# Nanobody variants against bacterial 5-hydroxyisourate hydrolase

The starting design was a 123-residue nanobody (VHH) that could not be placed with any confidence on its target, bacterial 5-hydroxyisourate hydrolase. All structures and binding changes described here were computed predictions, not measurements.

Target sequence: MPEISTHILDTSQGRPATGVEVTLSQWNGNRWKTLSKAVTDKNGRITDLLQGTTHGEQGLYRLQFATEKYFSALNTEALYPWVDVVFGIKDANEKYHIPLLLSGHGYTTYRGT

Starting design: QLQLVETGGGLVKPGGSLRLSCVVSGFILFDYLMAWVRQAPGKELEWVSTIVPSGGFTYYEDSVRGRFTISTDNAKNTLYLQMSSLKPEDTAVYYCARVSLVSGDYDGVFGPWGQGTQVTVSS

A model of the two together, with the target as the first chain:
Amino acid sequence: MPEISTHILDTSQGRPATGVEVTLSQWNGNRWKTLSKAVTDKNGRITDLLQGTTHGEQGLYRLQFATEKYFSALNTEALYPWVDVVFGIKDANEKYHIPLLLSGHGYTTYRGT
Amino acid sequence: QLQLVETGGGLVKPGGSLRLSCVVSGFILFDYLMAWVRQAPGKELEWVSTIVPSGGFTYYEDSVRGRFTISTDNAKNTLYLQMSSLKPEDTAVYYCARVSLVSGDYDGVFGPWGQGTQVTVSS
């Protein structure tokens, strides 16, 4: 079964981005279907976004990071009102860690460990 | 200029098979999500199948799963729909279309699309 996790680091502050809502969705061929919503913990992490859903499958998935509220609470101007990261799962038995390195005017994402 | 041209429709008996083709020009088919949609007489457009060529993912509406197969030939910039075990309720004009990924709050956005090809399943 796939596991989908994330970790958000605020690279401008050198600290975890706490309290960021992340929405996981799955493409069904016609539309995105929301699978879960979760909020990053004090360490900027969400450990399993598939928790409470049916078994994960191969296909297209999307993480939507609600970053505007985070920057607004810090009184920081930011270019990105949210960040969408779309990725494909070909092996449903693997773990997928998709971190977000975030600043007001840039971000990086990758598949981590 | 973007063009999508569907062919391969026709009249077929129930249980029969057809292969629809969609030749695309003006963009590289492999770079986009592609779909087949259909419109039966007096009904709204119905999504049939989607392919994600770069990821090799395919998707099917429940009523066609196991009977229809979507595929591409990237060298010919062509999308296919192999239809088998055809039923009278499959009667429709079939369109190929480019798909835009959008918010999960509503159906996907289809377009541009072609003029369609008629499939009629009748005894």
């Amino acid at each position: 079964m796939p596991e989908i996790s994330t970790h958000i680091l605020d690279t401008s502050q050198g600290r975890p981005a706490t309290g960021v809502e992340v929405t996981l969705s799955q493409w069904n061929g016609n539309r995105w279907k929301t699978l879960s919503k979760a909020v990053t913990d004090k360490n900027g992490r969400i450990t399993d976004l598939l928790q409470g859903t049916t078994h994960g499958e191969q296909g297209l998935y999307r993480l939507q990071f609600a970053t505007e509220k985070y920057f607004s609470a810090l009184n920081t101007e930011a270019l990105y009102p949210w960040v969408d990261v779309v990725f494909g799962i070909k092996d449903a038995n693997e773990k997928y860690h998709i971190p977000l390195l975030l600043s007001g005017h840039g971000y990086t994402t990758y598949r981590g460990t | 200029q973007l063009q999508l041209v569907e062919t391969g429709g026709g009249l077929v008996k129930p249980g029969g098979s057809l292969r629809l083709s969609c030749v695309v020009s003006g963009f590289i088919l492999f770079d986009y999500l592609m779909a087949w949609v259909r419109q039966a007489p007096g009904k709204e457009l119905e999504w049939v199948s989607t392919i994600v060529p770069s990821g090799g993912f395919t998707y099917y509406e429940d009523s066609v799963r196991g009977r229809f197969t979507i595929s591409t030939d990237n060298a010919k910039n062509t999308l296919y729909l192999q239809m088998s075990s055809l039923k009278p309720e499959d009667t429709a004009v079939y369109y190929c279309a480019r798909v835009s990924l959008v918010s999960g709050d509503y159906d996907g956005v289809f377009g541009p699309w072609g003029q369609g090809t008629q499939v009629t399943v009748s005894s």

Numbering runs sequentially along each chain and follows no antibody scheme. Every substitution was made in the binder, and each candidate was built on and compared with the best design so far, called the reference.

Candidate 1. In CDR3, leucine 101 was changed to glycine and tyrosine 106 to tryptophan. Neither old residue had contacts that could be assigned. The likely effect of the pair was weaker predicted binding, and the starting design remained the reference. The candidate had no reliable placement either, so contacts could not explain the result.

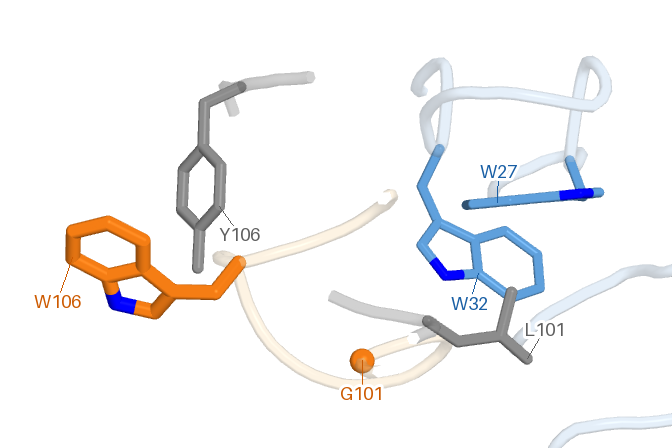
Leucine 101 to glycine and tyrosine 106 to tryptophan, with old side chains in gray, new ones in orange, and target Trp27 and Trp32 in blue. Here and below, any dashes link polar atoms that lie close in one sampled model; the text follows the consensus of the predictions, so the two can differ.

Candidate 2. Phenylalanine 57 was changed to glutamine and tyrosine 59 to threonine, replacing two CDR2 aromatics whose partners were still undefined. What this did, basically, was reduce predicted binding, and both substitutions were dropped. The binder's position stayed uncertain, though the smaller polar side chains may have offered less surface to bury.

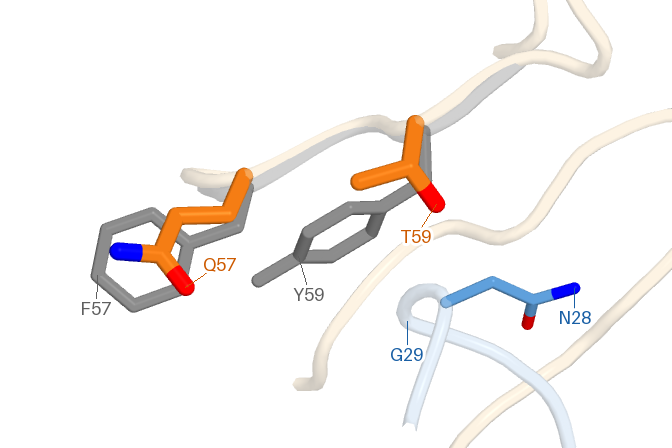
Phenylalanine 57 to glutamine and tyrosine 59 to threonine, superimposed beside target Asn28 and Gly29.

Candidate 3. Aspartate 105 was changed to serine and phenylalanine 110 to tyrosine, two CDR3 positions with no assignable contacts. It seemed that the pair left predicted affinity higher, and this candidate became the reference. The binder now had a defined position, with the Ser105 backbone hydrogen-bonded to target Arg62 and Tyr110 to target Asn30. Tyrosine's added hydroxyl plausibly suited that polar loop, but neither substitution was tested alone.

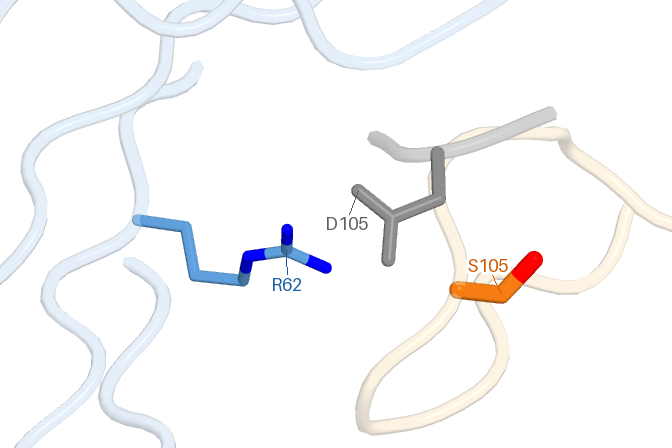
Aspartate 105 to serine, superimposed beside target Arg62.

Candidate 4. Serine 103, a CDR3 residue hydrogen-bonded to target Trp82 and Asp84, was changed to tyrosine. The likely effect was weaker modelled binding, so serine stayed. The binder could no longer be placed reliably. Tyrosine carries its hydroxyl at the end of a large ring, probably too far out for a site that serine fitted.

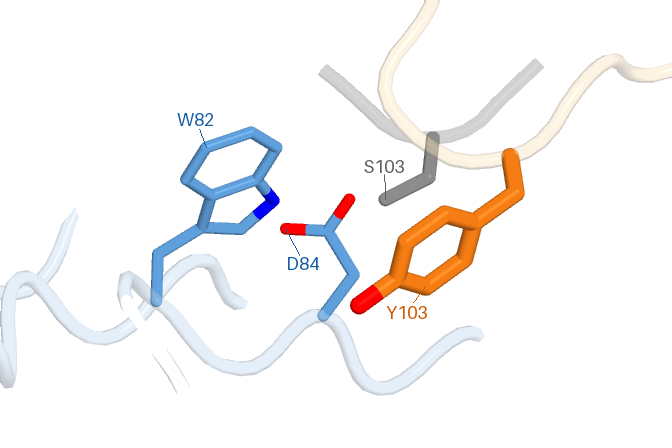
Serine 103 to tyrosine, with target Trp82 and Asp84.

Candidate 5. In CDR2, glycine 55 and phenylalanine 57 were both changed to glutamine. Gly55 had only grazed target Lys90, whereas Phe57 had lain across target Gln58, Gly59, Leu60, Gly88, Ile89 and Lys90. In essence, the pair reduced predicted binding and was set aside. No dependable pose emerged. Loss of the ring's broad contact was a plausible cause, though position 55 may have contributed.

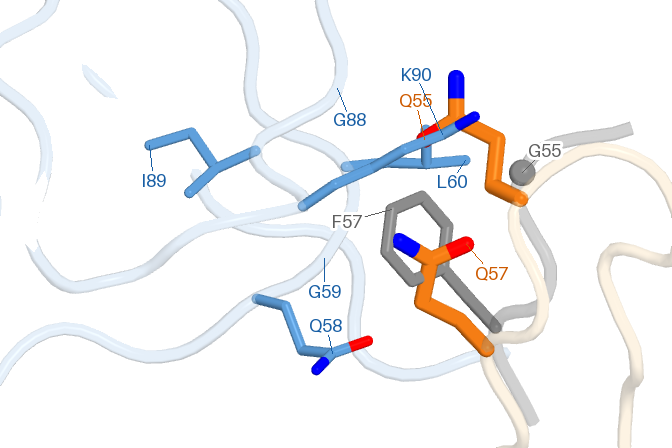
Glycine 55 and phenylalanine 57 to glutamine, with target Gln58 to Leu60 and Gly88 to Lys90.

Candidate 6. Valine 52 in CDR2, which rested against target Leu60, was changed to tryptophan. This appeared to leave computed affinity lower, and the reference stood. The binder's placement became uncertain. Both side chains are hydrophobic, so the trouble was probably the bulk of the indole ring.

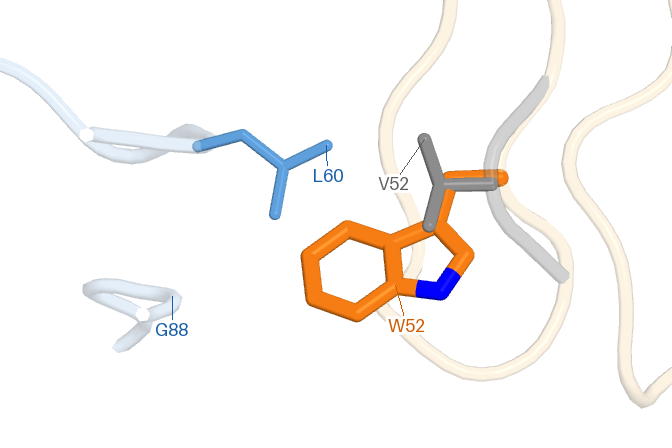
Valine 52 to tryptophan, with target Leu60 and Gly88.

Candidate 7. Leucine 33 in CDR1 was changed to lysine and aspartate 107 in CDR3 to asparagine. Leu33 had brushed target Trp27 and Leu60, and Asp107 had formed a salt bridge with target Arg31. The expected effect was weaker binding, and neither was kept. The model gave no trustworthy pose. Placing a charge beside hydrophobic residues or neutralizing the arginine's partner could each have been costly.

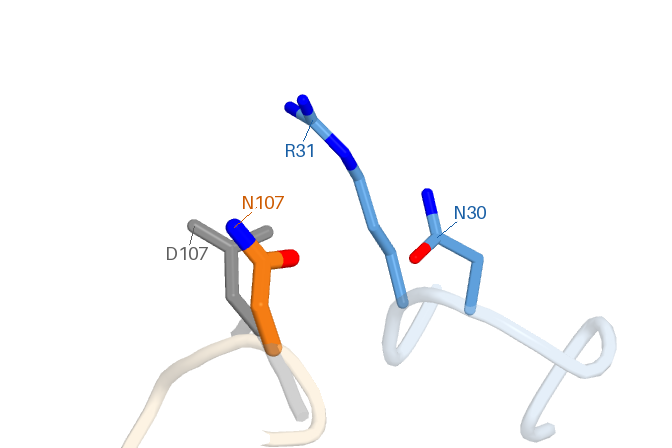
Aspartate 107 to asparagine, with target Asn30 and Arg31.

Candidate 8. Valine 52 was changed to isoleucine and tyrosine 106 to serine. Val52 had touched target Leu60, while Tyr106 had shared a backbone-to-backbone hydrogen bond with target Trp32. What the pair did was boost predicted binding, and both entered the reference. The new residues kept those interactions, and binder Phe57 lost its contact with target Leu60. The contacts did not explain the gain, but they showed that the bond at 106 needed no ring.

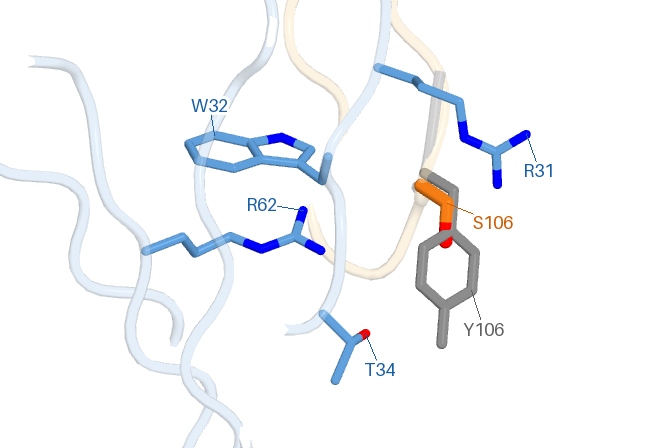
Tyrosine 106 to serine, with target Arg31, Trp32, Thr34 and Arg62.

Candidate 9. Leucine 33 was changed to phenylalanine and phenylalanine 57 to asparagine. In the reference, Leu33 sat against target Trp27, and Phe57 covered target Gln58, Gly59 and Gly88 to Lys90. These substitutions seemed to leave predicted affinity far lower and were discarded. The binder had no clear position. Crowding at 33, lost aromatic surface at 57, or both may have been responsible.

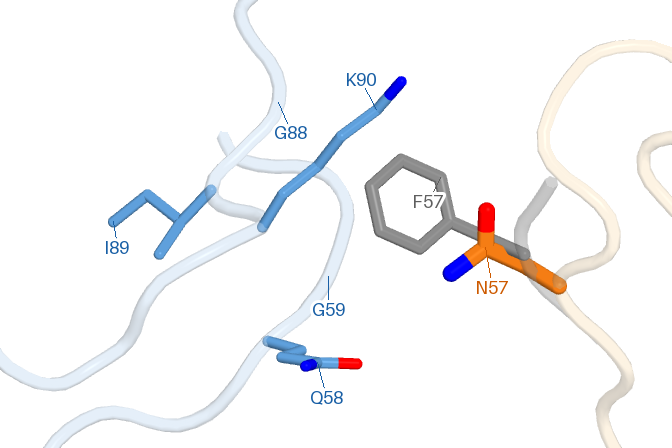
Phenylalanine 57 to asparagine, with target Gln58, Gly59, Gly88, Ile89 and Lys90.

Candidate 10. Leucine 101 and serine 103 in CDR3 were both changed to lysine. Leu101 had nestled against target Trp27 and Trp32, and Ser103 had hydrogen-bonded to target Trp82 and Asp84. The likely result was much weaker predicted binding, so the reference was unchanged. No reliable complex was obtained. Long, charged side chains probably fitted poorly against the tryptophans or in serine's place, even with an aspartate nearby.

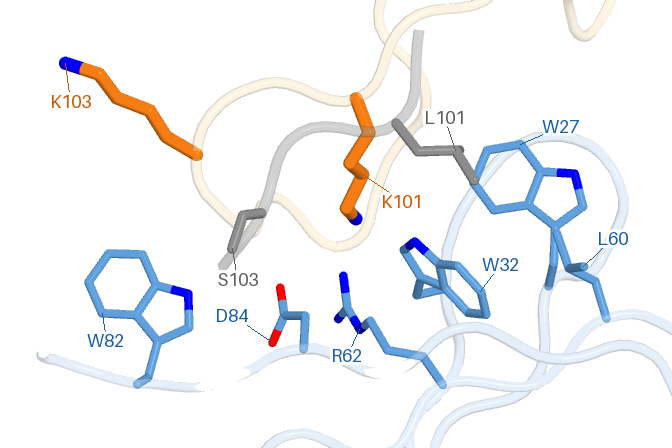
Leucine 101 and serine 103 to lysine, superimposed among target Trp27, Trp32, Leu60, Arg62, Trp82 and Asp84.

Candidate 11. Glycine 55, whose backbone now hydrogen-bonded to target Lys90, was changed to tyrosine. Put simply, this boosted modelled binding, and Tyr55 was carried forward. It lay against target Gly88 and Lys90. Meanwhile, binder Phe57 lost contact with target Gly88 and Ile89, and binder Tyr59 lost its hydrogen bond to the backbone of target Leu60. A flat ring can cover an exposed glycine and a lysine's aliphatic stem, which apparently outweighed those losses.

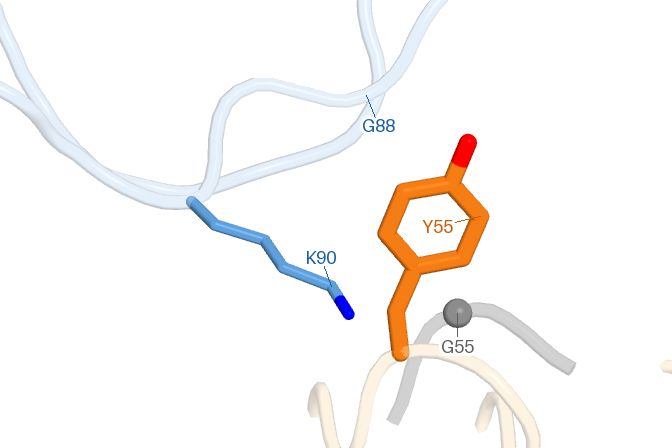
Glycine 55 to tyrosine, with target Gly88 and Lys90.

Candidate 12. Phenylalanine 57 was changed to glycine and glycine 104, in CDR3, to isoleucine. Phe57 had contacted target Gln58, Gly59 and Lys90, and the Gly104 backbone had hydrogen-bonded to target Asp84. It appeared that the pair left computed affinity far lower, and neither was retained. The pose became indeterminate. One substitution removed a packing surface, while the other may have forced a branched side chain into a tight stretch of loop.

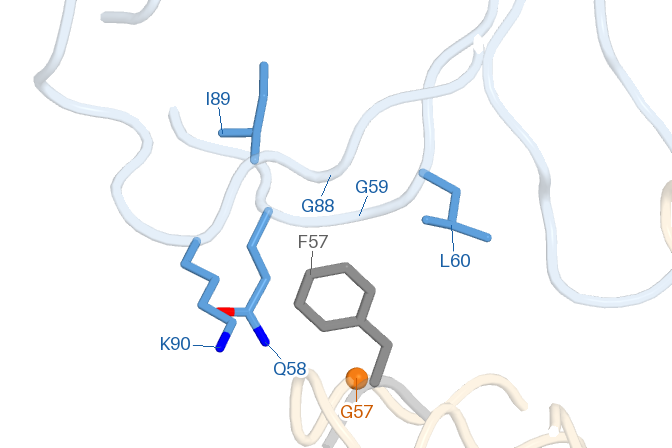
Phenylalanine 57 to glycine, with target Gln58 to Leu60 and Gly88 to Lys90.

Candidate 13. Tyrosine 55, lying on target Gly88 and Lys90, was changed to isoleucine. The predicted effect was that binding got weaker, so tyrosine stayed. Ile55 reached target Lys90 but not Gly88, suggesting that hydrophobicity alone was insufficient and that shape or reach mattered here.

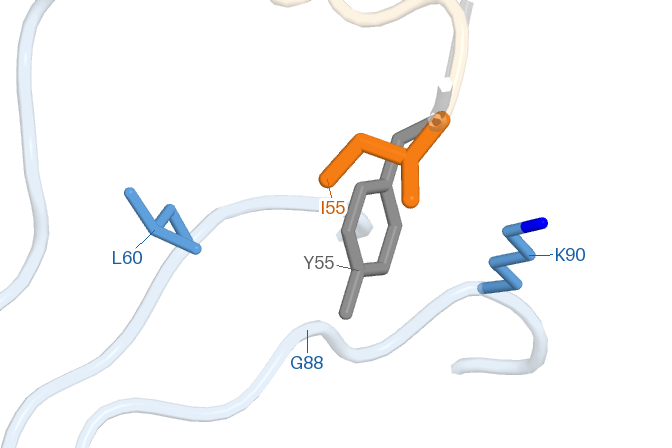
Tyrosine 55 to isoleucine, with target Leu60, Gly88 and Lys90.

Candidate 14. Threonine 50 in CDR2 was changed to histidine and serine 106 to isoleucine. Thr50 had pressed against target Gly29 and hydrogen-bonded to its backbone, while Ser106 had made the backbone bond with target Trp32. What these did, basically, was reduce predicted binding sharply, and both were dropped. The binder could not be confidently positioned. Histidine may have been too large for so close an approach, or isoleucine may have disturbed CDR3.

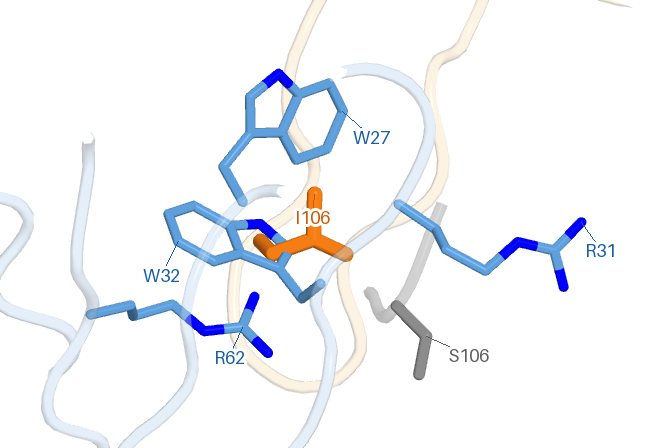
Serine 106 to isoleucine, superimposed beside target Trp27, Arg31, Trp32 and Arg62.

Candidate 15. Serine 103 was changed to proline and aspartate 107 to tyrosine. The serine had hydrogen-bonded to target Trp82 and Asp84, and the aspartate had paired with target Arg31. Modelled affinity seemed to end up lower, and the reference held. Pro103 made only glancing contact with target Asp84, and Tyr107 leaned on target Arg31 without a salt bridge. Packing was apparently a poor replacement for the polar bonds at one or both sites.

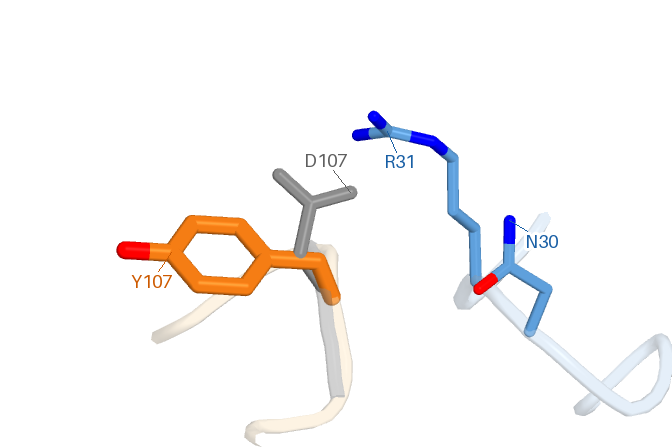
Aspartate 107 to tyrosine, with target Asn30 and Arg31.

Candidate 16. Isoleucine 52 was changed back to valine and serine 105 to alanine. Ile52 had touched target Leu60, and the Ser105 backbone had hydrogen-bonded to target Arg62. The likely effect was stronger predicted binding, and this candidate became the reference. Both contacts persisted, while binder Phe57 regained its packing against target Leu60 and binder Tyr59 its bond to that residue's backbone. The smaller valine may have let CDR2 settle closer, though its share could not be separated from alanine's.

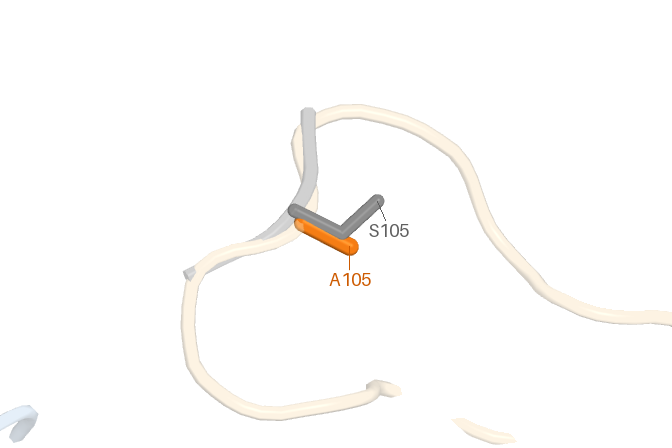
Serine 105 to alanine, with no target residue near enough to be drawn.

Candidate 17. Serine 106, joined backbone to backbone with target Trp32, was changed to glutamate. Essentially, this left predicted binding about as it was, and serine was kept. Glu106 preserved the hydrogen bond and added a salt bridge to target Arg62. The cost of desolvating and ordering a flexible charged side chain may have cancelled the benefit.

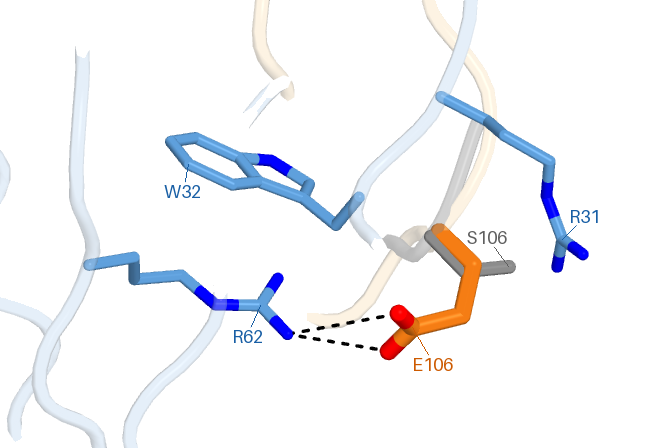
Serine 106 to glutamate, with target Arg31, Trp32 and Arg62.

Candidate 18. Tyrosine 55 was changed to leucine and valine 99, in CDR3, to isoleucine. Tyr55 had by now spanned target Leu60, Gly88 and Lys90, and Val99 had met target Trp27. The pair seemed to leave predicted affinity roughly where it was, and the reference stayed. Leu55 touched only target Lys90, while Ile99 still met target Trp27. Either leucine served better than isoleucine had at 55, or Ile99 offset a loss; the contacts did not settle which.

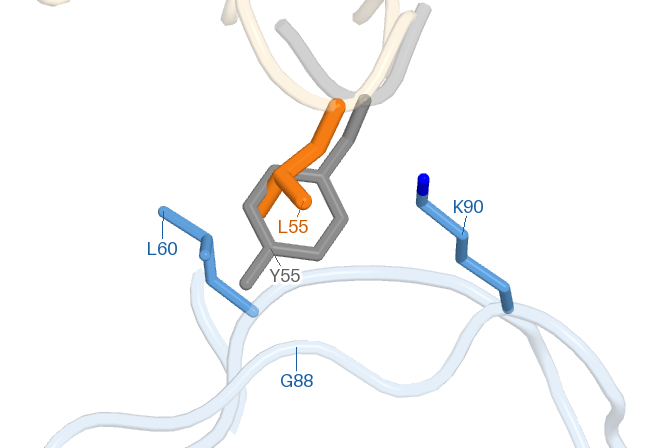
Tyrosine 55 to leucine, with target Leu60, Gly88 and Lys90.

The best design overall was candidate 16, which ranked far above the start and had a moderately confident predicted interface. Its net substitutions were glycine 55 to tyrosine, aspartate 105 to alanine, tyrosine 106 to serine and phenylalanine 110 to tyrosine.

Final design: QLQLVETGGGLVKPGGSLRLSCVVSGFILFDYLMAWVRQAPGKELEWVSTIVPSYGFTYYEDSVRGRFTISTDNAKNTLYLQMSSLKPEDTAVYYCARVSLVSGASDGVYGPWGQGTQVTVSS

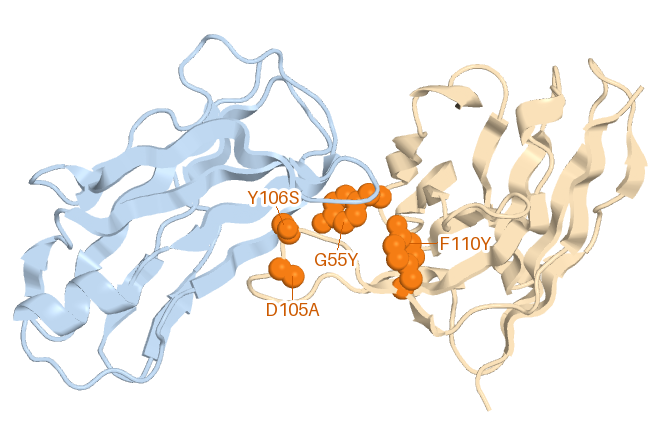
The whole final complex, with the target in pale blue, the binder in pale orange and the side chains that differ from the start as orange spheres.

The predictions favored a binder that covered target Trp27 and Leu60 with modest aliphatic side chains, supplied by Leu33, Val52, Val99 and Leu101. Beside these, they favored CDR2 aromatics: Tyr55 over target Leu60, Gly88 and Lys90, Phe57 over target Gln58 to Leu60 and Lys90, and Tyr59 along target Trp27 to Gly29. Every candidate lacking Phe57 fared worse, although each also carried another substitution.

The polar part of the modelled interface called for a small hydrogen-bonding residue at binder position 103, facing target Trp82 and Asp84, and probably an acidic one at 107 for target Arg31. Binder Thr50 and framework Trp47 bonded to the backbone of target Gly29, and binder Tyr110 to target Asn30. CDR3 also used its own backbone at positions 104, 105, 106 and 108 to reach target Asp84, Arg62, Trp32 and Asn30, respectively. Glycine, alanine or serine sufficed there, and an extra salt bridge from 106 brought no clear gain.

The predictions argued most directly against tryptophan at binder position 52, tyrosine at 103 and isoleucine in place of Tyr55. Less certainly, because the substitutions came in pairs, they disfavored lysine at 33, 101 or 103, added bulk at 33, 50 or 104, and loss of the ring at 57 or the charge at 107.